# Fitting a minibinder to a Vibrio head-tail adaptor protein

A tryptophan, with its broad double ring and hydrogen-bonding nitrogen, is the most distinctive residue of this site on the head-tail adaptor protein from Vibrio. It sits on a strand, in a surface that also includes the target's N-terminal loop and several arginines. Facing it is a helical minibinder of 83 residues.

Target sequence: MITAGKLNQRITLYRTIEGKSPGGAPTVQLEKEASPWAELLQSSSGQSTGNDREQTLNGYQWKLRWRENIEPGHWMQWRGRWMKITGVNDSDPRRQELVLDADANPKSTPPPIKPEV

Starting binder: SEEIRRLIRKLIKAIARFIRMIREDEAEIEDKEAKLKYNKGLSEEERKKIRKEIREIQGEIRSFQKDIKKAVKLLIKAIKELQ

Predicted structure:
Amino acid sequence: MITAGKLNQRITLYRTIEGKSPGGAPTVQLEKEASPWAELLQSSSGQSTGNDREQTLNGYQWKLRWRENIEPGHWMQWRGRWMKITGVNDSDPRRQELVLDADANPKSTPPPIKPEV
Amino acid sequence: SEEIRRLIRKLIKAIARFIRMIREDEAEIEDKEAKLKYNKGLSEEERKKIRKEIREIQGEIRSFQKDIKKAVKLLIKAIKELQ
Repeated sequence: MITAGKLNQRITLYRTIEGKSPGGAPTVQLEKEASPWAELLQSSSGQSTGNDREQTLNGYQWKLRWRENIEPGHWMQWRGRWMKITGVNDSDPRRQELVLDADANPKSTPPPIKPEV
Repeated sequence: SEEIRRLIRKLIKAIARFIRMIREDEAEIEDKEAKLKYNKGLSEEERKKIRKEIREIQGEIRSFQKDIKKAVKLLIKAIKELQ
């Protein structure tokens, strides 16, 4: 079956780079890792209304070709919108596909992007 | 039948979409190749990263090309069934 035809969303993946400021404080920056084509499997928004606290839920699932160097805590961007990667499902034993869980309303903000030299 | 005509239209649209995706990826490769050729300030580590990115994009293009071949085969079959 034709599978790449559903990979019709362009996303940008960022990895984190840890360092130190001149004063020795730890710093974190983002560096572009890749801009693959991906399939949007699921999107949802709303508030959790169970017996838990109020939360805004903006969960997205993305399918892409298998690749390395993506971990929970990394960031992505889609149509100018930042999302924090919260899960990486690497259960495909043939390593052909990867599924990402991403939060479009994370409690943290993305680190600054490392300037290109 | 109308089902076959609908399939034909869907396949043509899919092929056009794959071609656009390939063109976008080719443009990105072109930009990265120009950077490797003309940007003298790149470190060897930065050059290695760019070459890796090009190889990854080329793999994406190959996947789209395979899907085009599959869609063309299905399109030819659907056209024969319509006739």

Every structure here is predicted, and every binding outcome is inferred from those predictions, with nothing measured.

At the start, binder residues M21, E24 and D25 on helix 1 and E60 and F64 on helix 2 gather around that tryptophan, W37. The binder's R17, F18 and D67 meet the N-terminal loop, while salt bridges reach target residues including R10, R67 and E68. Each design below mutates the running best and is compared with it. Mutations carry forward only when a design becomes the new running best.

1. E46L puts leucine in place of a helix 2 glutamate that grazes target V117. Predicted affinity is about unchanged, and the starting design remains the running best. The variant cannot be placed on the target with confidence, so what the leucine touches is unknown.

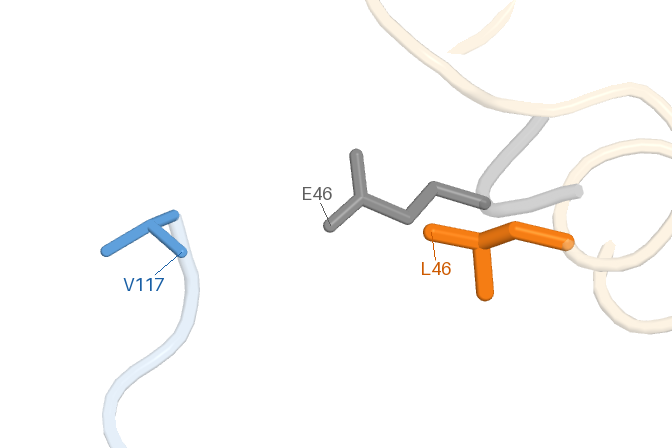
E46L beside target V117, with the old side chain in gray, the new one in orange and target residues in blue. The close-ups each come from a single predicted structure, whose polar contacts are dashed; the text follows the consensus of the predictions, so the two can differ.

2. F64M swaps an aromatic ring on helix 2, which rests against target A4 and W37, for a flexible methionine. The mutation is predicted to be tolerated, but brings no gain and is not kept. Methionine reaches only A4, while binder E60 stops packing against W37 and binder D67 loses its hydrogen bond to target G5. These contacts seem dispensable at this stage.

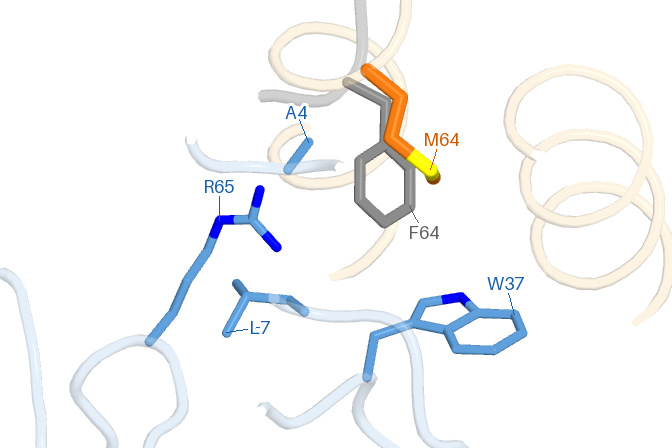
F64M with target A4, L7, W37 and R65.

3. M21Q exchanges a helix 1 methionine, lying against target N8 and W37, for glutamine. Predicted affinity increases greatly, and this becomes the running best. Glutamine still leans on W37 and adds a hydrogen bond to the backbone of target L7. It is about as long as methionine, so it probably fills similar space while giving a backbone group a polar partner.

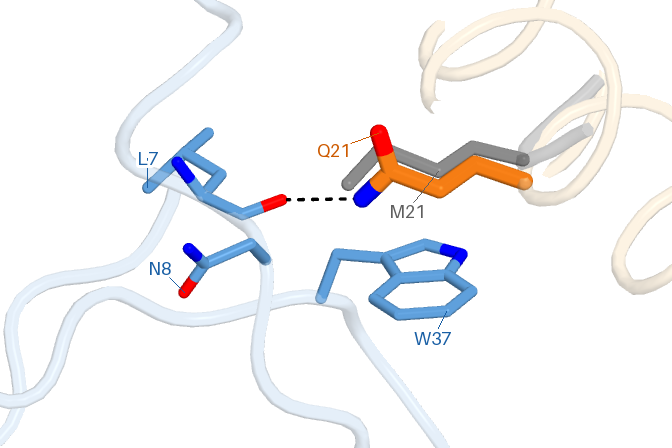
M21Q with target L7, N8 and W37.

4. D25S shortens a helix 1 aspartate that forms a salt bridge with target R10 and a hydrogen bond to W37. The design comes out behind in the prediction. Serine preserves the hydrogen bond but has no charge to offer R10. That loss is the likely cost, and a new contact between binder L74 and target M1 does not make up for it.

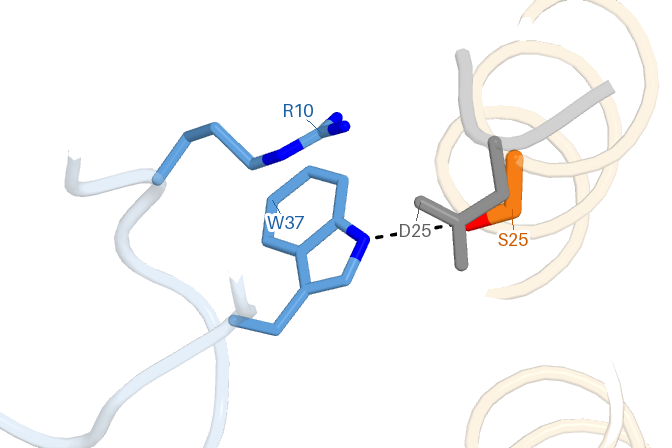
D25S with target R10 and W37.

5. A14L enlarges a helix 1 alanine that has no consistent contact with the target. The modelled interface is about as good as before, so alanine stays. Leucine only brushes target I2, probably burying too little surface to matter.

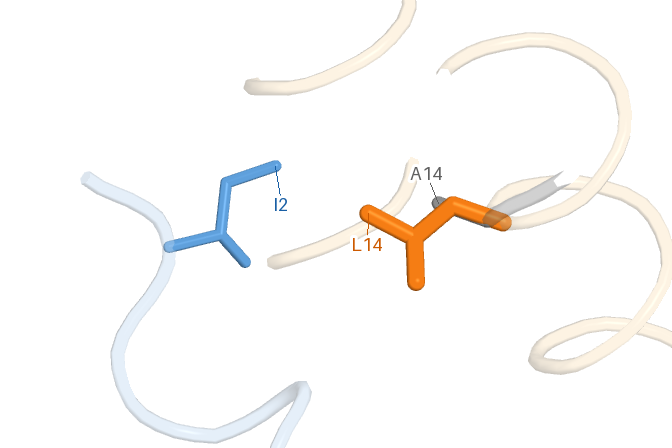
A14L beside target I2.

6. D25Y, E28M and N39E arrive together. On helix 1, D25 engages target R10 and W37, and E28 forms salt bridges with target R10 and K32. In a binder loop, N39 hydrogen-bonds to the backbone of target V117. The combination is predicted to be very damaging, and no reliable binding arrangement emerges. Removing acidic partners of R10 is a plausible cause, but no single mutation can be blamed.

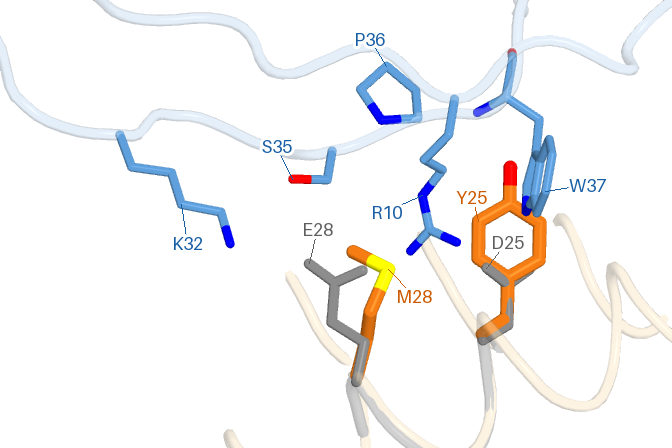
E28M and D25Y, with the variant laid onto the earlier design's pose, near target R10, K32 and W37.

7. K52R replaces a helix 2 lysine, paired with target E68, with arginine. The prediction comes out level, and lysine is retained. Arginine pairs with target E33 instead and sits near the positive charge of target R67, while binder R17 gains contact with target N8. These gains and costs may simply cancel.

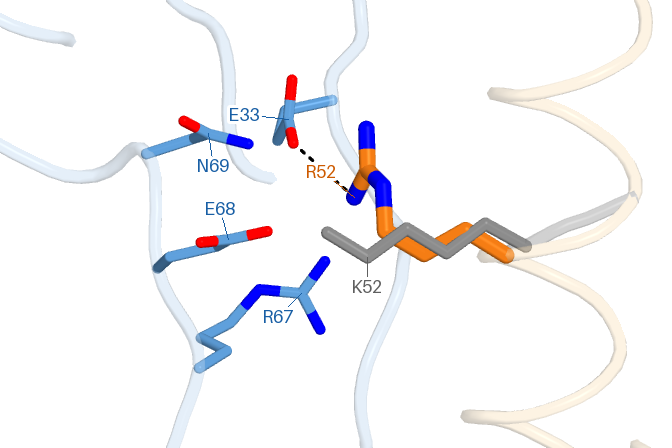
K52R with target E33, R67, E68 and N69.

8. K35Y places tyrosine on helix 1. The lysine pairs with target E116 in the starting model but has no steady partner in the running best. Predicted affinity decreases sharply. The variant's placement is uncertain, and the contacts do not explain so large a loss.

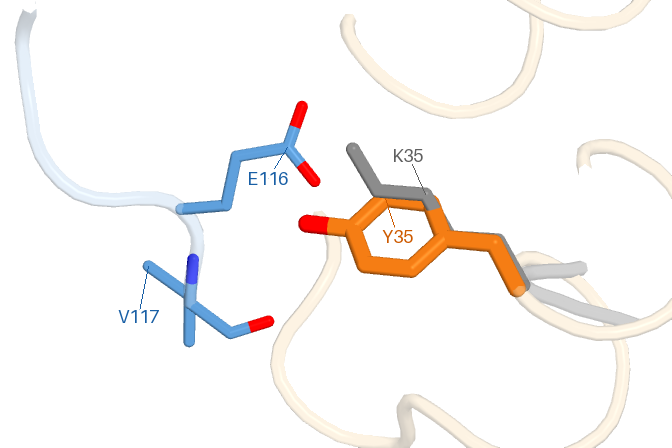
K35Y, with the variant laid onto the earlier design's pose, near target E116 and V117.

9. E24I, E56Y and V72T change both helices. On helix 1, E24 pairs with target R10 and touches W37. On helix 2, E56 lies against target R67 in a salt bridge, and V72 has no regular target contact. The modelled interface improves greatly, and all three mutations join M21Q in the running best. I24 keeps the W37 contact, and T72 stays clear of the target. Y56 nestles against target P36, R65 and R67 and hydrogen-bonds to the R65 backbone. The backbone of binder G59 also bonds to R65, while D25 loses its salt bridge to R10. Tyrosine's mix of broad packing and hydrogen bonding is an appealing explanation, though no design isolates it.

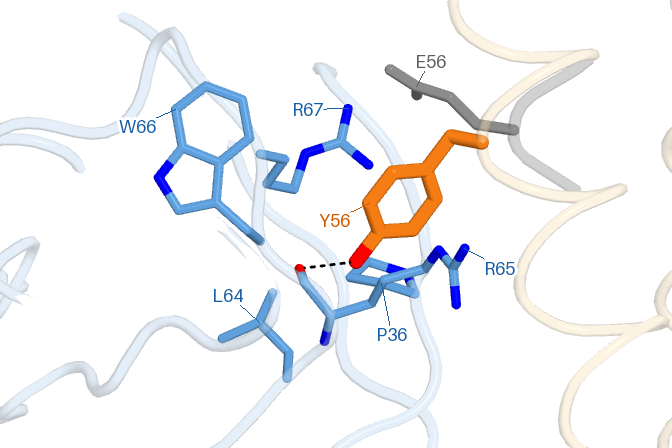
E56Y with target P36, R65, W66 and R67.

10. E60Q removes the charge from a helix 2 glutamate that touches target W37 and hydrogen-bonds to its backbone. Predicted affinity decreases. Glutamine keeps both interactions and also touches target R65, but binder G59 loses its bond to R65. Regained links from binder R17 to target G5 and from binder D25 to target R10 do not compensate. The charged glutamate may be the better hydrogen-bond acceptor, or may help position R65.

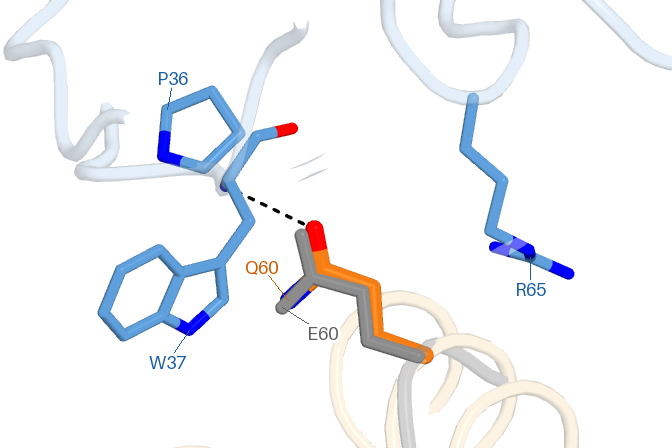
E60Q with target P36, W37 and R65.

11. Q21L puts leucine where the helix 1 glutamine contacts target W37 and bonds to the L7 backbone. This design falls far behind in the prediction. Leucine still meets W37, but its side chain cannot form a hydrogen bond. With methionine and leucine both faring much worse than glutamine, that bond is probably what this position rewards.

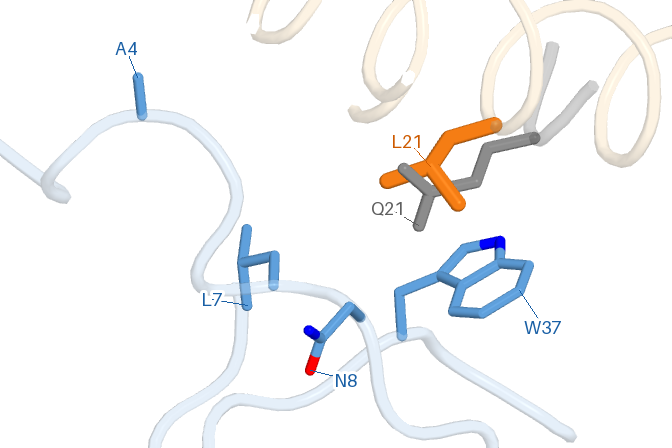
Q21L with target A4, L7, N8 and W37.

12. K10M, E60H and D67W are made at once. K10 on helix 1 has no lasting target contact. On helix 2, E60 holds the backbone of target W37, and D67 by now only skims target A4. The modelled interface deteriorates severely, leaving no trustworthy picture of the complex. Bulky rings at positions 60 and 67 may fit poorly, but the three effects cannot be separated.

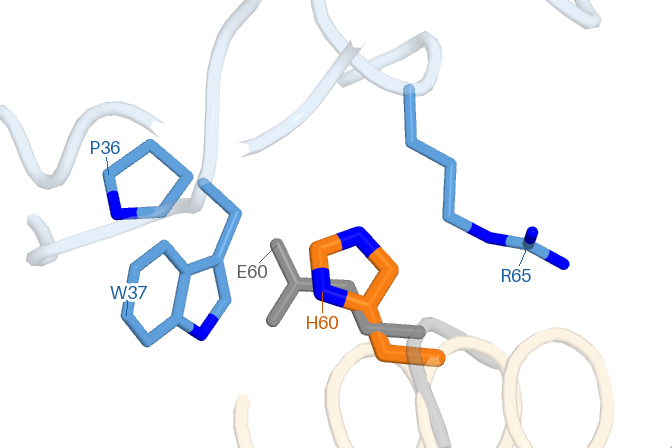
E60H, with the variant laid onto the earlier design's pose, near target P36, W37 and R65.

13. D67N turns that same helix 2 aspartate, in light contact with target A4, into its neutral amide. The mutation is predicted to be highly damaging, and the binder's position becomes uncertain. Since the shape hardly changes, the negative charge may matter, although the faint A4 contact does not account for the result.

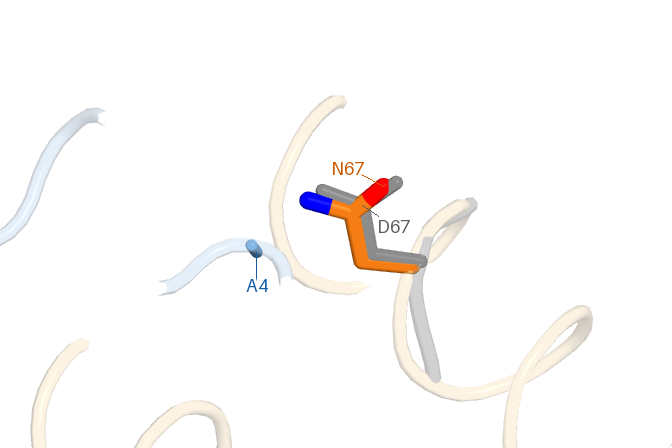
D67N, with the variant laid onto the earlier design's pose, near target A4.

14. F18Y adds a hydroxyl to a helix 1 phenylalanine that sits against target A4. Predicted affinity holds roughly steady, so phenylalanine remains. Tyrosine touches A4 and target G5 and hydrogen-bonds to the G5 backbone. The new bond may only repay the cost of taking the hydroxyl out of water.

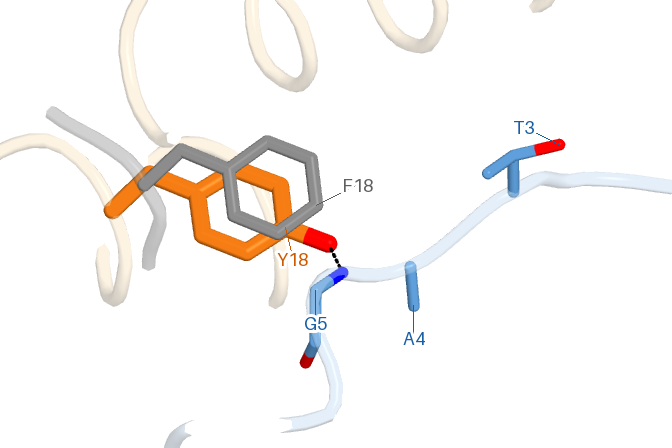
F18Y with target T3, A4 and G5.

15. A14W, F18E and Q21T alter successive turns of helix 1. A14 has no stable contact, F18 meets target A4, and Q21 engages target L7 and W37. A steep decrease in predicted affinity follows. The binder shifts on the target, neither W14 nor E18 finds a steady partner, and T21 touches W37 without bonding to L7. Losing that bond fits the Q21L result, though the other mutations may contribute.

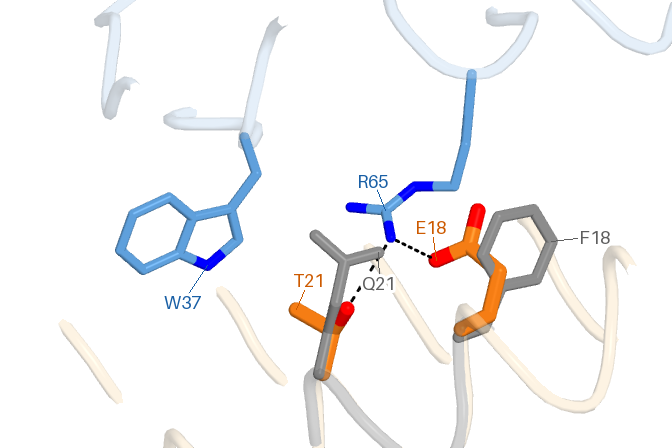
Q21T and F18E, with the old binder laid onto the new pose, near target W37 and R65.

16. E60D keeps the charge but shortens the helix 2 glutamate that touches target W37 and bonds to its backbone. The design comes out far behind in the prediction. Aspartate leaves W37 for a salt bridge with target R65, binder G59 loses its bond to R65, and binder D25 again pairs with target R10. Aspartate is probably too short to reach the W37 backbone. Since E60Q keeps that bond and suffers less, reach seems to count even more than charge.

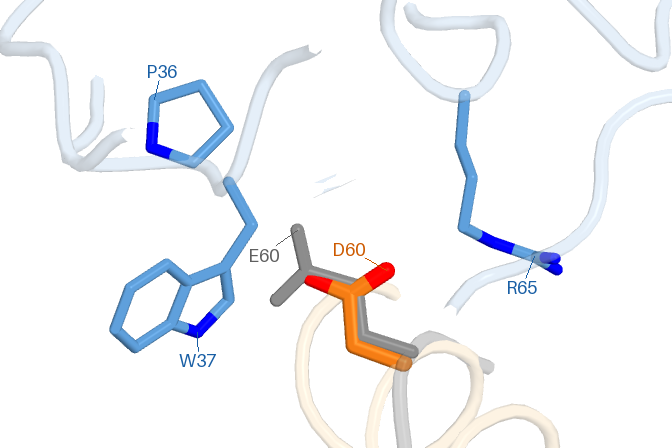
E60D with target P36, W37 and R65.

17. L74V trims a helix 2 leucine that rests on target I2. The mutation is predicted to be tolerated, with no advantage, and is left out. Valine makes no consistent contact, which suggests that this patch contributes little.

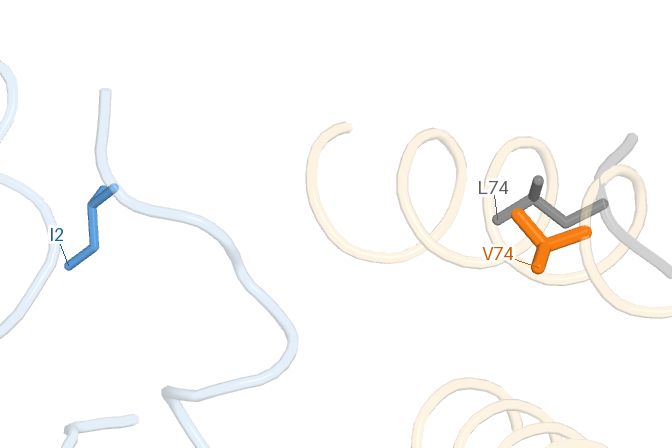
L74V beside target I2.

The overall best is design 9, which carries M21Q, E24I, E56Y and V72T and comes out far ahead of the start, with a confidently predicted interface.

Final binder: SEEIRRLIRKLIKAIARFIRQIRIDEAEIEDKEAKLKYNKGLSEEERKKIRKEIRYIQGEIRSFQKDIKKATKLLIKAIKELQ

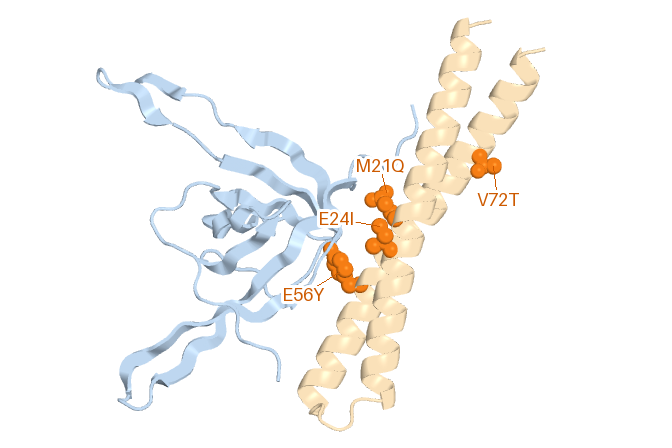
The whole final complex, with the target in pale blue, the binder in pale orange and side chains that differ from the start as orange spheres.

The predictions favor a binder that surrounds target W37 while hydrogen-bonding to the target's backbone. The clearest preferences are glutamine at binder position 21, reaching the L7 backbone, and glutamate at 60, reaching the W37 backbone. Tyrosine at 56, against target P36, R65 and R67, and isoleucine at 24, against W37, are favored as part of a set that includes V72T.

Around this core, the predictions favor keeping the binder's acidic D25 and probably E28, as well as D67 and K35, whose importance their contacts leave unexplained. There is more freedom at binder positions 14, 18, 52, 64 and 74, where the single substitutions tried make little difference. The changes to avoid, on this computed evidence, are a purely hydrophobic side chain at 21, a shorter or neutral one at 60, tyrosine at 35, and loss of the acid at 25 or 67.